Client: The target is a GNAT family acetyltransferase from Pseudomonadota.

Target sequence: MDEKHAKQIAELLNEHNKLVVHYDAEKVLQSAENYLYEVTESGDVAACLELKRMQWYQFEVDHLTVHDDFLRRGYGQKLLDQAEKKAVTENGRLLQCTIRRDNAASEGLFAKCAFNRVGEFFYPLSGNNVGVWQKVISPAR

Starting minibinder: STKEEEIAFLQKSFRNFKKYLRRQYKAMLQLLKEDDPDSPEDQKNFKQFLKFLRKEYEEYRKMYEAVLKKVRAR

The two are predicted to dock like this:
């Protein structure tokens, strides 16, 4: 990951988290191996996500973000497919994400990609209802 | 009452969170059984997973109890 793309990823994340968490290129580069992203023909980042091993067989998808100008072009699904392939390569068997229940677009995308909501709980401090979504990506050997 | 309704909602949320943790435990136990349950490495990883679940439980419980205490004090 070069510094140009790291800066663009940071800018993309800041557009979706601008009030609480600030990202810069250095923060992105410190975790560069966890980022998956798609680049346009012009060389600019159109979408990104962070894929992290939580423990053992479990990986988590965080911060799936598509640039507003590139919505509805399949970038989200393409990145989730890439995340699954990477996790399988690293002996992952379970993908997980958390999605606020008021985010119908994200819930729809993950459902389309064969994730299932396996739990839902309320976070009193934020006031959010949060769904936990999971996909089994490598069945038993 | 609105206060009682808030308390009941918080209690339900904590039950749902514990149910989610139980599902996580059962899913990982199933994967361990289907892979190689006698593997020392997998057993060690499973113990670390249990430690992770305990940490998630304690973090949520602390948040839940703090909010519940505030609601009851109103």
């Amino acid at each position: 990951m070069d510094e140009k793309h790291a800066k663009q990823i940071a800018e993309l994340l800041n557009e979706h988290n601008k009030l609480v968490v600030h990202y810069d290129a250095e923060k992105v580069l410190q975790s560069a191996e966890n980022y998956l992203y798609e680049v346009t023909e012009s060389g600019d980042v159109a979408a990104c996500l962070e894929l992290k091993r939580m423990q053992w067989y479990q990986f988590e998808v965080d911060h799936l973000t598509v640039h507003d100008d590139f919505l509805r072009r399949g970038y989200g699904q393409k990145l989730l497919d890439q995340a699954e392939k990477k996790a399988v390569t690293e002996n992952g068997r379970l993908l997980q994400c958390t999605i606020r229940r008021d985010n119908a677009a994200s819930e729809g995308l993950f459902a389309k990609c064969a994730f299932n909501r396996v739990g839902e709980f309320f976070y009193p401090l934020s006031g959010n209802n949060v769904g936990v979504w999971q996909k089994v990506i490598s069945p038993a050997r | 009452s609105t206060k009682e309704e808030e308390i009941a909602f918080l209690q339900k949320s904590f039950r749902n969170f514990k149910k989610y943790l139980r599902r996580q435990y059962k899913a990982m136990l199933q994967l361990l059984k289907e892979d190689d349950p006698d593997s020392p490495e997998d057993q060690k990883n499973f113990k670390q997973f249990l430690k992770f679940l305990r940490k998630e439980y304690e973090e949520y419980r602390k948040m839940y109890e703090a909010v519940l205490k505030k609601v009851r004090a109103r």

Consultant: All structures and binding outcomes here are computational predictions, not measurements.

Client: What does Y20W do to the binder?

Consultant: Predicted affinity holds about steady, so the start remains the running best. Tryptophan keeps tyrosine's contacts with target F121 and V132 and adds V118 and G119, but loses the hydrogen bond to Q96. Broader packing may offset lost hydrogen bonding here and nearby.

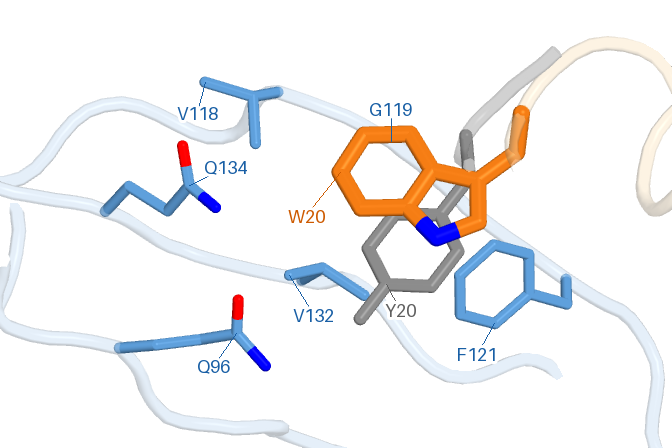
Y20W near target Q96, F121 and V132, with the old side chain gray, the new one orange and target residues blue. Here and below, any dashes link polar atoms that lie close in one sampled model; the description keeps to bonds found in a majority of the models.

Client: And D42N, in the second helix?

Consultant: Predicted affinity increases greatly, making this mutant the running best. Both side chains lie against target W56, and the contacts don't readily explain the gain. Possibly a neutral amide is easier to bury beside that ring than a charged carboxylate.

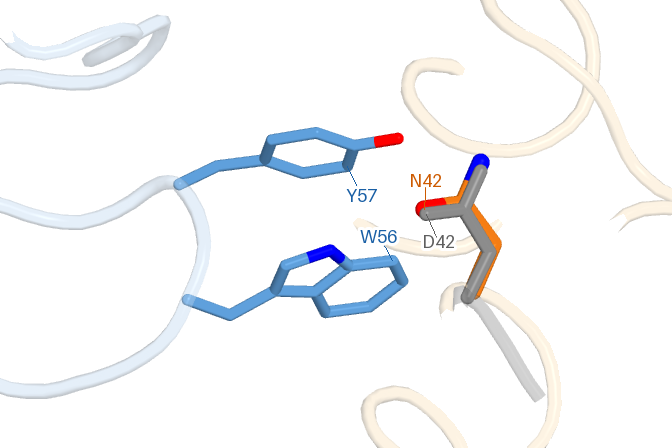
D42N beside target W56 and Y57.

Client: What if S13Y, Q24F and L32Y are added to that?

Consultant: They decrease predicted affinity and are dropped. Binder Y13 trades serine's hydrogen bond to the target's F122 backbone for bonds to E120 and N129. Binder F24 meets target L94 but cannot bond to Q134, while position 32 stays against target W56. Losing the original polar pairings may hurt, though no mutation is isolated.

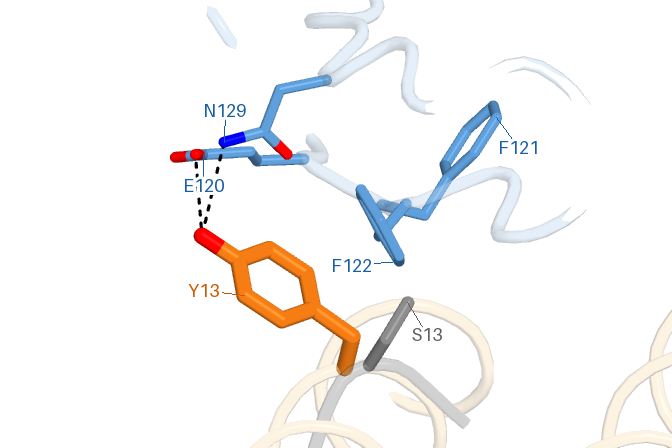
S13Y with target E120, F121, F122 and N129.

Client: How does A27V fare?

Consultant: Predicted affinity increases, and A27V joins D42N in the running best. Alanine has no stable target contact, whereas valine reaches target L94, probably filling a small hydrophobic gap. Binder N16 also gains a hydrogen bond to the target's E120 backbone.

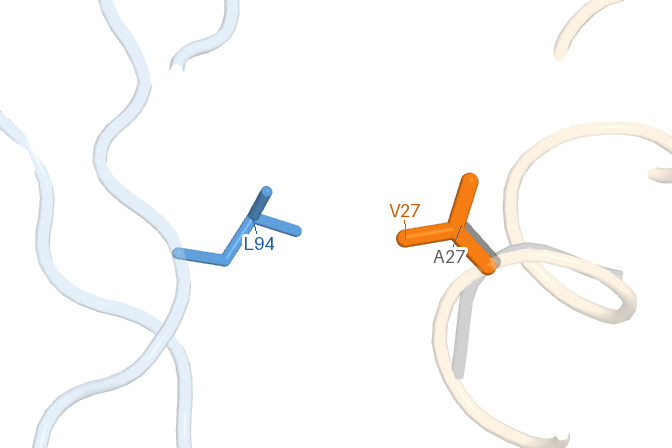
A27V next to target L94.

Client: What about M63R?

Consultant: There is little change in predicted affinity, so methionine stays. Arginine retains contact with target P124 and L125 but not Y123. Its long aliphatic stem may replace much of methionine's packing.

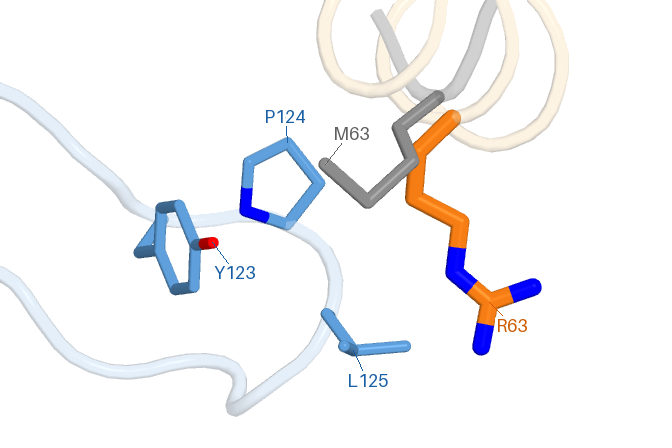
M63R with target Y123, P124 and L125.

Client: And R23H, Q24H and F52N together?

Consultant: This mutant increases predicted affinity, and all three mutations enter the running best. Position 23 still touches target V118, while position 24 switches its hydrogen bond from target Q134 to Q58. Binder N52 hydrogen-bonds to target Q55, which phenylalanine only rested against, and binder Y20 bonds to target Q96. Better polar pairing is a plausible cause, but the credit belongs to the group.

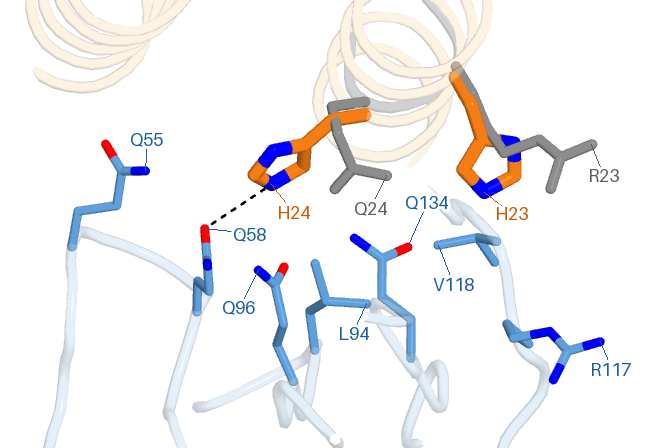
Q24H and R23H among target Q58, Q96, V118 and Q134.

Client: What comes of M28L, N42W and F46S?

Consultant: A large decrease in predicted affinity, so none is kept. Binder M28 nestles against target W56 and Y57, whereas leucine only grazes Q55, Q58 and L94. Binder W42 loses asparagine's hydrogen bond to target W56 and scarcely meets the ring. Binder S46 still touches it, with a much smaller side chain. Together they probably dismantle the cradle around that tryptophan.

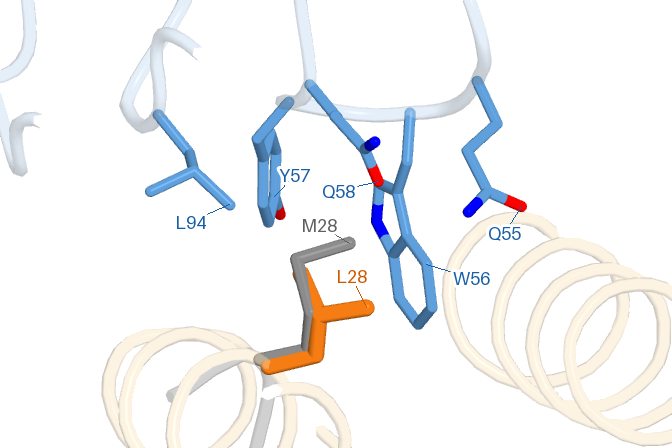
M28L with target Q55, W56, Y57, Q58 and L94.

Client: How about F17Y, Y20Q and N52D?

Consultant: Predicted affinity decreases, and the running best stands. Position 17 still meets target F121. Binder Q20, however, keeps only target V132, losing V118, F121 and the hydrogen bond to Q96, and binder D52 loses the bond to target Q55. Either loss could contribute.

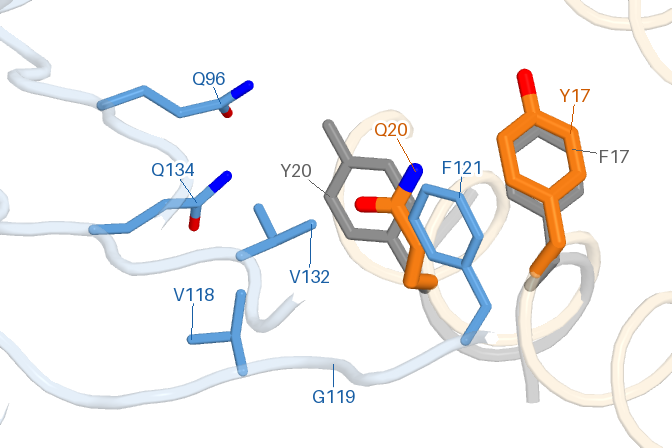
Y20Q and F17Y near target Q96, V118, F121 and V132.

Client: What happens with M28A, N45L and N52K?

Consultant: Predicted affinity decreases sharply, and the mutant is set aside. Binder A28 touches target Y57 but no longer W56. Binder L45 stays against that tryptophan, and K52 moves its hydrogen bond from target Q55 to the M54 backbone. Both mutants that replace binder M28 fare badly, suggesting its reach matters, though both carry other mutations.

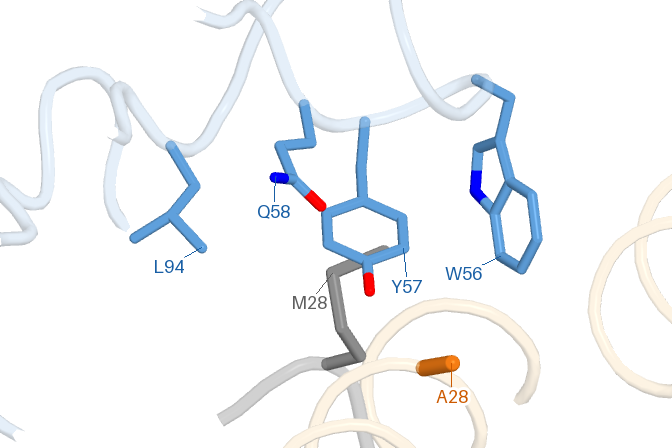
M28A with target W56, Y57, Q58 and L94.

Client: And H23F alone?

Consultant: It leaves predicted affinity essentially unchanged, so histidine remains. Arginine, histidine and phenylalanine all contact target V118 from here, which suggests that this contact needs some bulk more than a particular polar group.

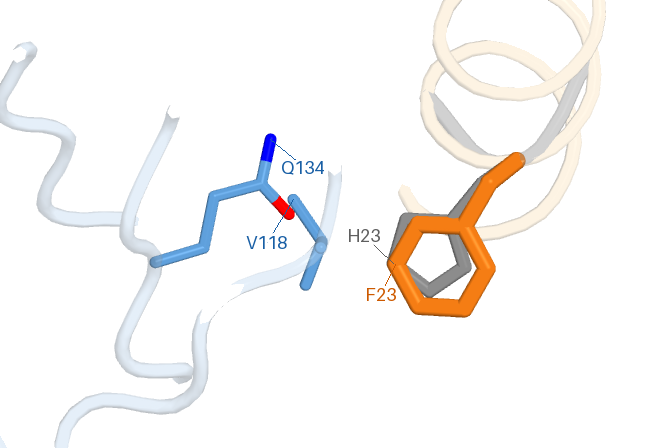
H23F beside target V118 and Q134.

Client: What do S13K, H23N and D35L do?

Consultant: They greatly decrease predicted affinity and are not carried forward. Binder K13 gains a salt bridge to target E120 but gives up the F122 backbone bond, and binder N23 hardly reaches target V118. Binder L35 still touches target Y57, but loses aspartate's hydrogen bond to it and the salt bridge to R93. The new charge pair apparently cannot repay those losses.

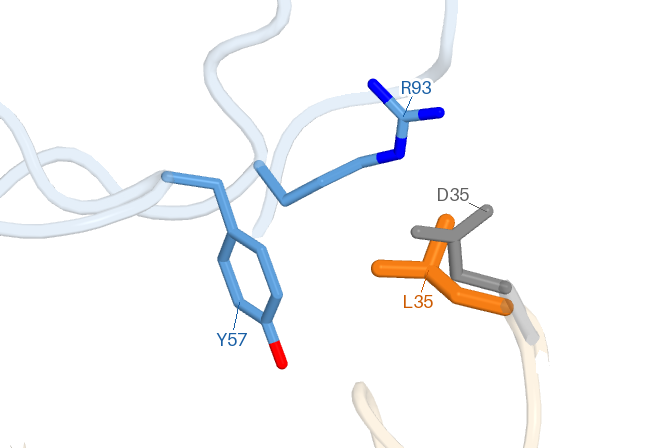
D35L with target Y57 and R93.

Client: How does F46Y compare?

Consultant: Predicted affinity is about level, and phenylalanine is retained. Either ring sits against target W56, so the hydroxyl seems tolerated. A new hydrogen bond from binder N42 to target Y57 brings no evident benefit.

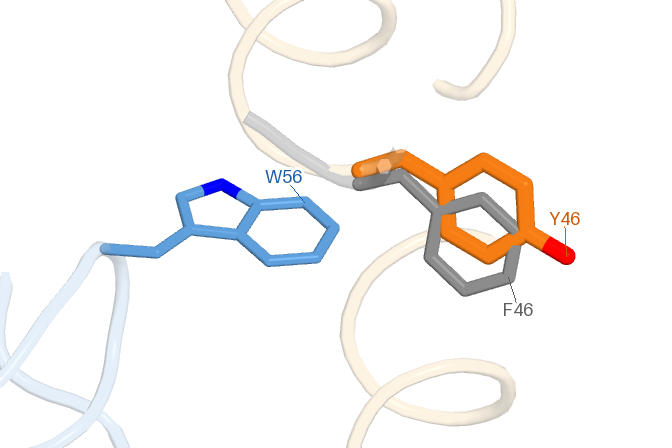
F46Y beside target W56.

Client: And L10K, L31Y and N45G?

Consultant: Here predicted affinity decreases, leaving the running best as it is. Binder Y31 keeps leucine's contacts with target Y57 and R93, adding W56, A140 and a hydrogen bond to the R93 backbone. But binder K10 loses target F122, and binder G45 only brushes target W56. Lost packing against those rings may outweigh the additions.

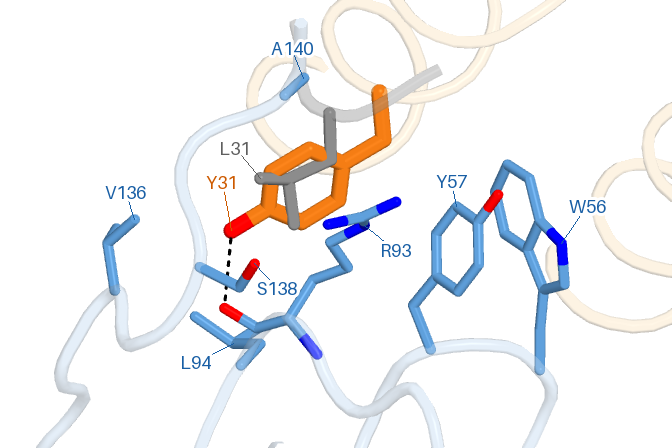
L31Y among target W56, Y57, R93 and A140.

Client: What is the effect of F9K?

Consultant: Predicted affinity hardly moves, and the mutation is left out. Lysine lies against target F122 as phenylalanine does, presumably through its carbon chain, so a ring appears unnecessary here.

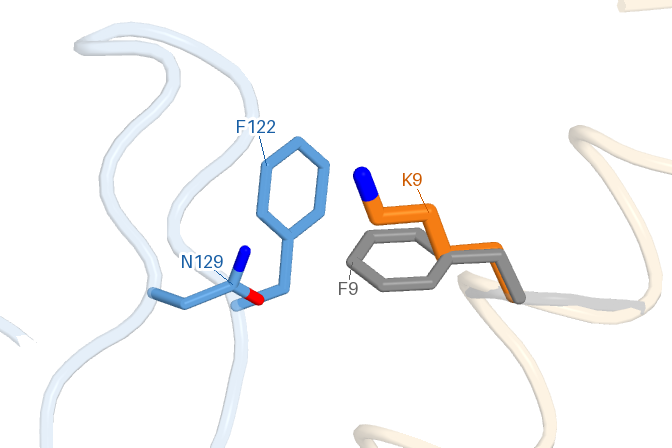
F9K near target F122 and N129.

Client: What about F17R, N45L and Y64F?

Consultant: The combination decreases predicted affinity and is discarded. Binder R17 keeps target F121 and adds a hydrogen bond to Y123, binder L45 still meets target W56, and position 64 loses a glancing contact with target P124. The cost may be indirect: binder N16 loses its bond to the target's E120 backbone, and binder Y60 loses contact with target F121.

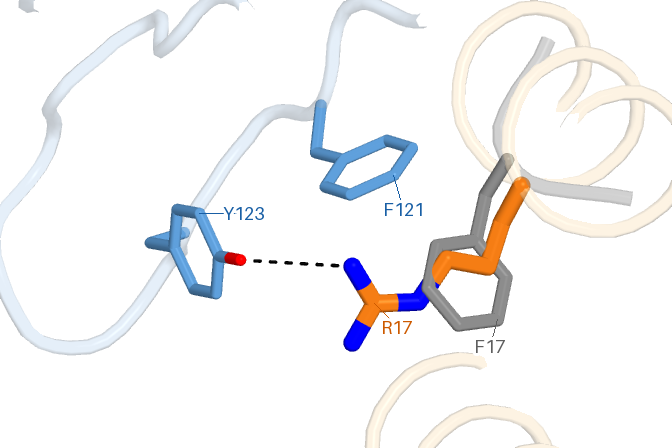
F17R with target F121 and Y123.

Client: And F49Y?

Consultant: Predicted affinity stays much the same, so the running best keeps phenylalanine. Tyrosine preserves the contact with target W56 and also reaches Q55, apparently to little effect.

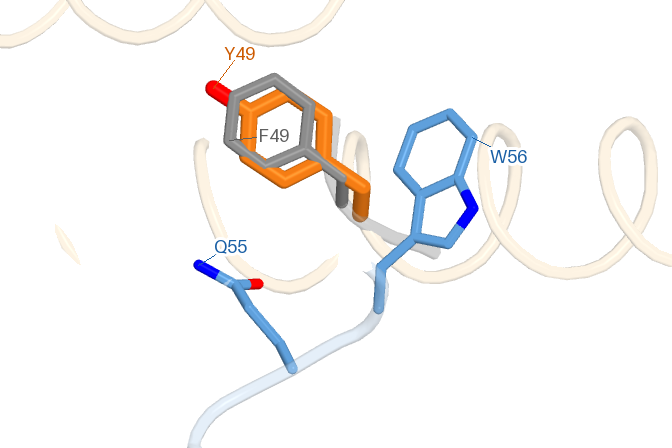
F49Y beside target Q55 and W56.

Client: Which design is best overall?

Consultant: The one carrying R23H, Q24H, A27V, D42N and F52N, with predicted affinity far above the start and a confidently modelled interface.

Its sequence: STKEEEIAFLQKSFRNFKKYLRHHYKVMLQLLKEDDPDSPENQKNFKQFLKNLRKEYEEYRKMYEAVLKKVRAR

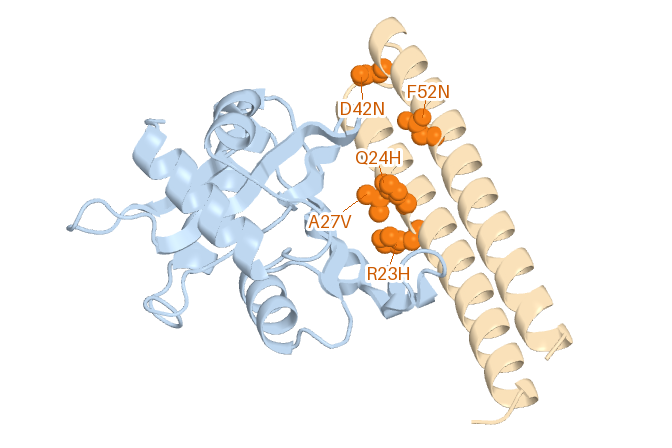
The final complex, with the target pale blue, the binder pale orange and side chains that differ from the start as orange spheres.

Client: So what does this target want from a binder?

Consultant: The predictions favor enclosing the target's W56 loop with binder M28, L32, N42, N45 and aromatic rings at 46 and 49. Neutral asparagine over aspartate at 42 is the clearest single preference. Alongside, binder L31 and an acidic D35 engage target Y57 and R93.

Along the target's strands, they favor valine at binder position 27 against target L94, a large aromatic at 20 over target F121 and V132, and serine at 13 bonding to the target's F122 backbone. Hydrogen-bonding side chains at 24 and 52 appear to suit the target's glutamines. Binder positions 9, 23 and 63 tolerate some other bulky side chains.

They disfavor shortening binder M28, shrinking the rings at 20 or 46, crowding position 42 and removing the polar pairings at 13 and 35. Those warnings come from combined mutations, so each is less certain than the preferences for N42 and V27.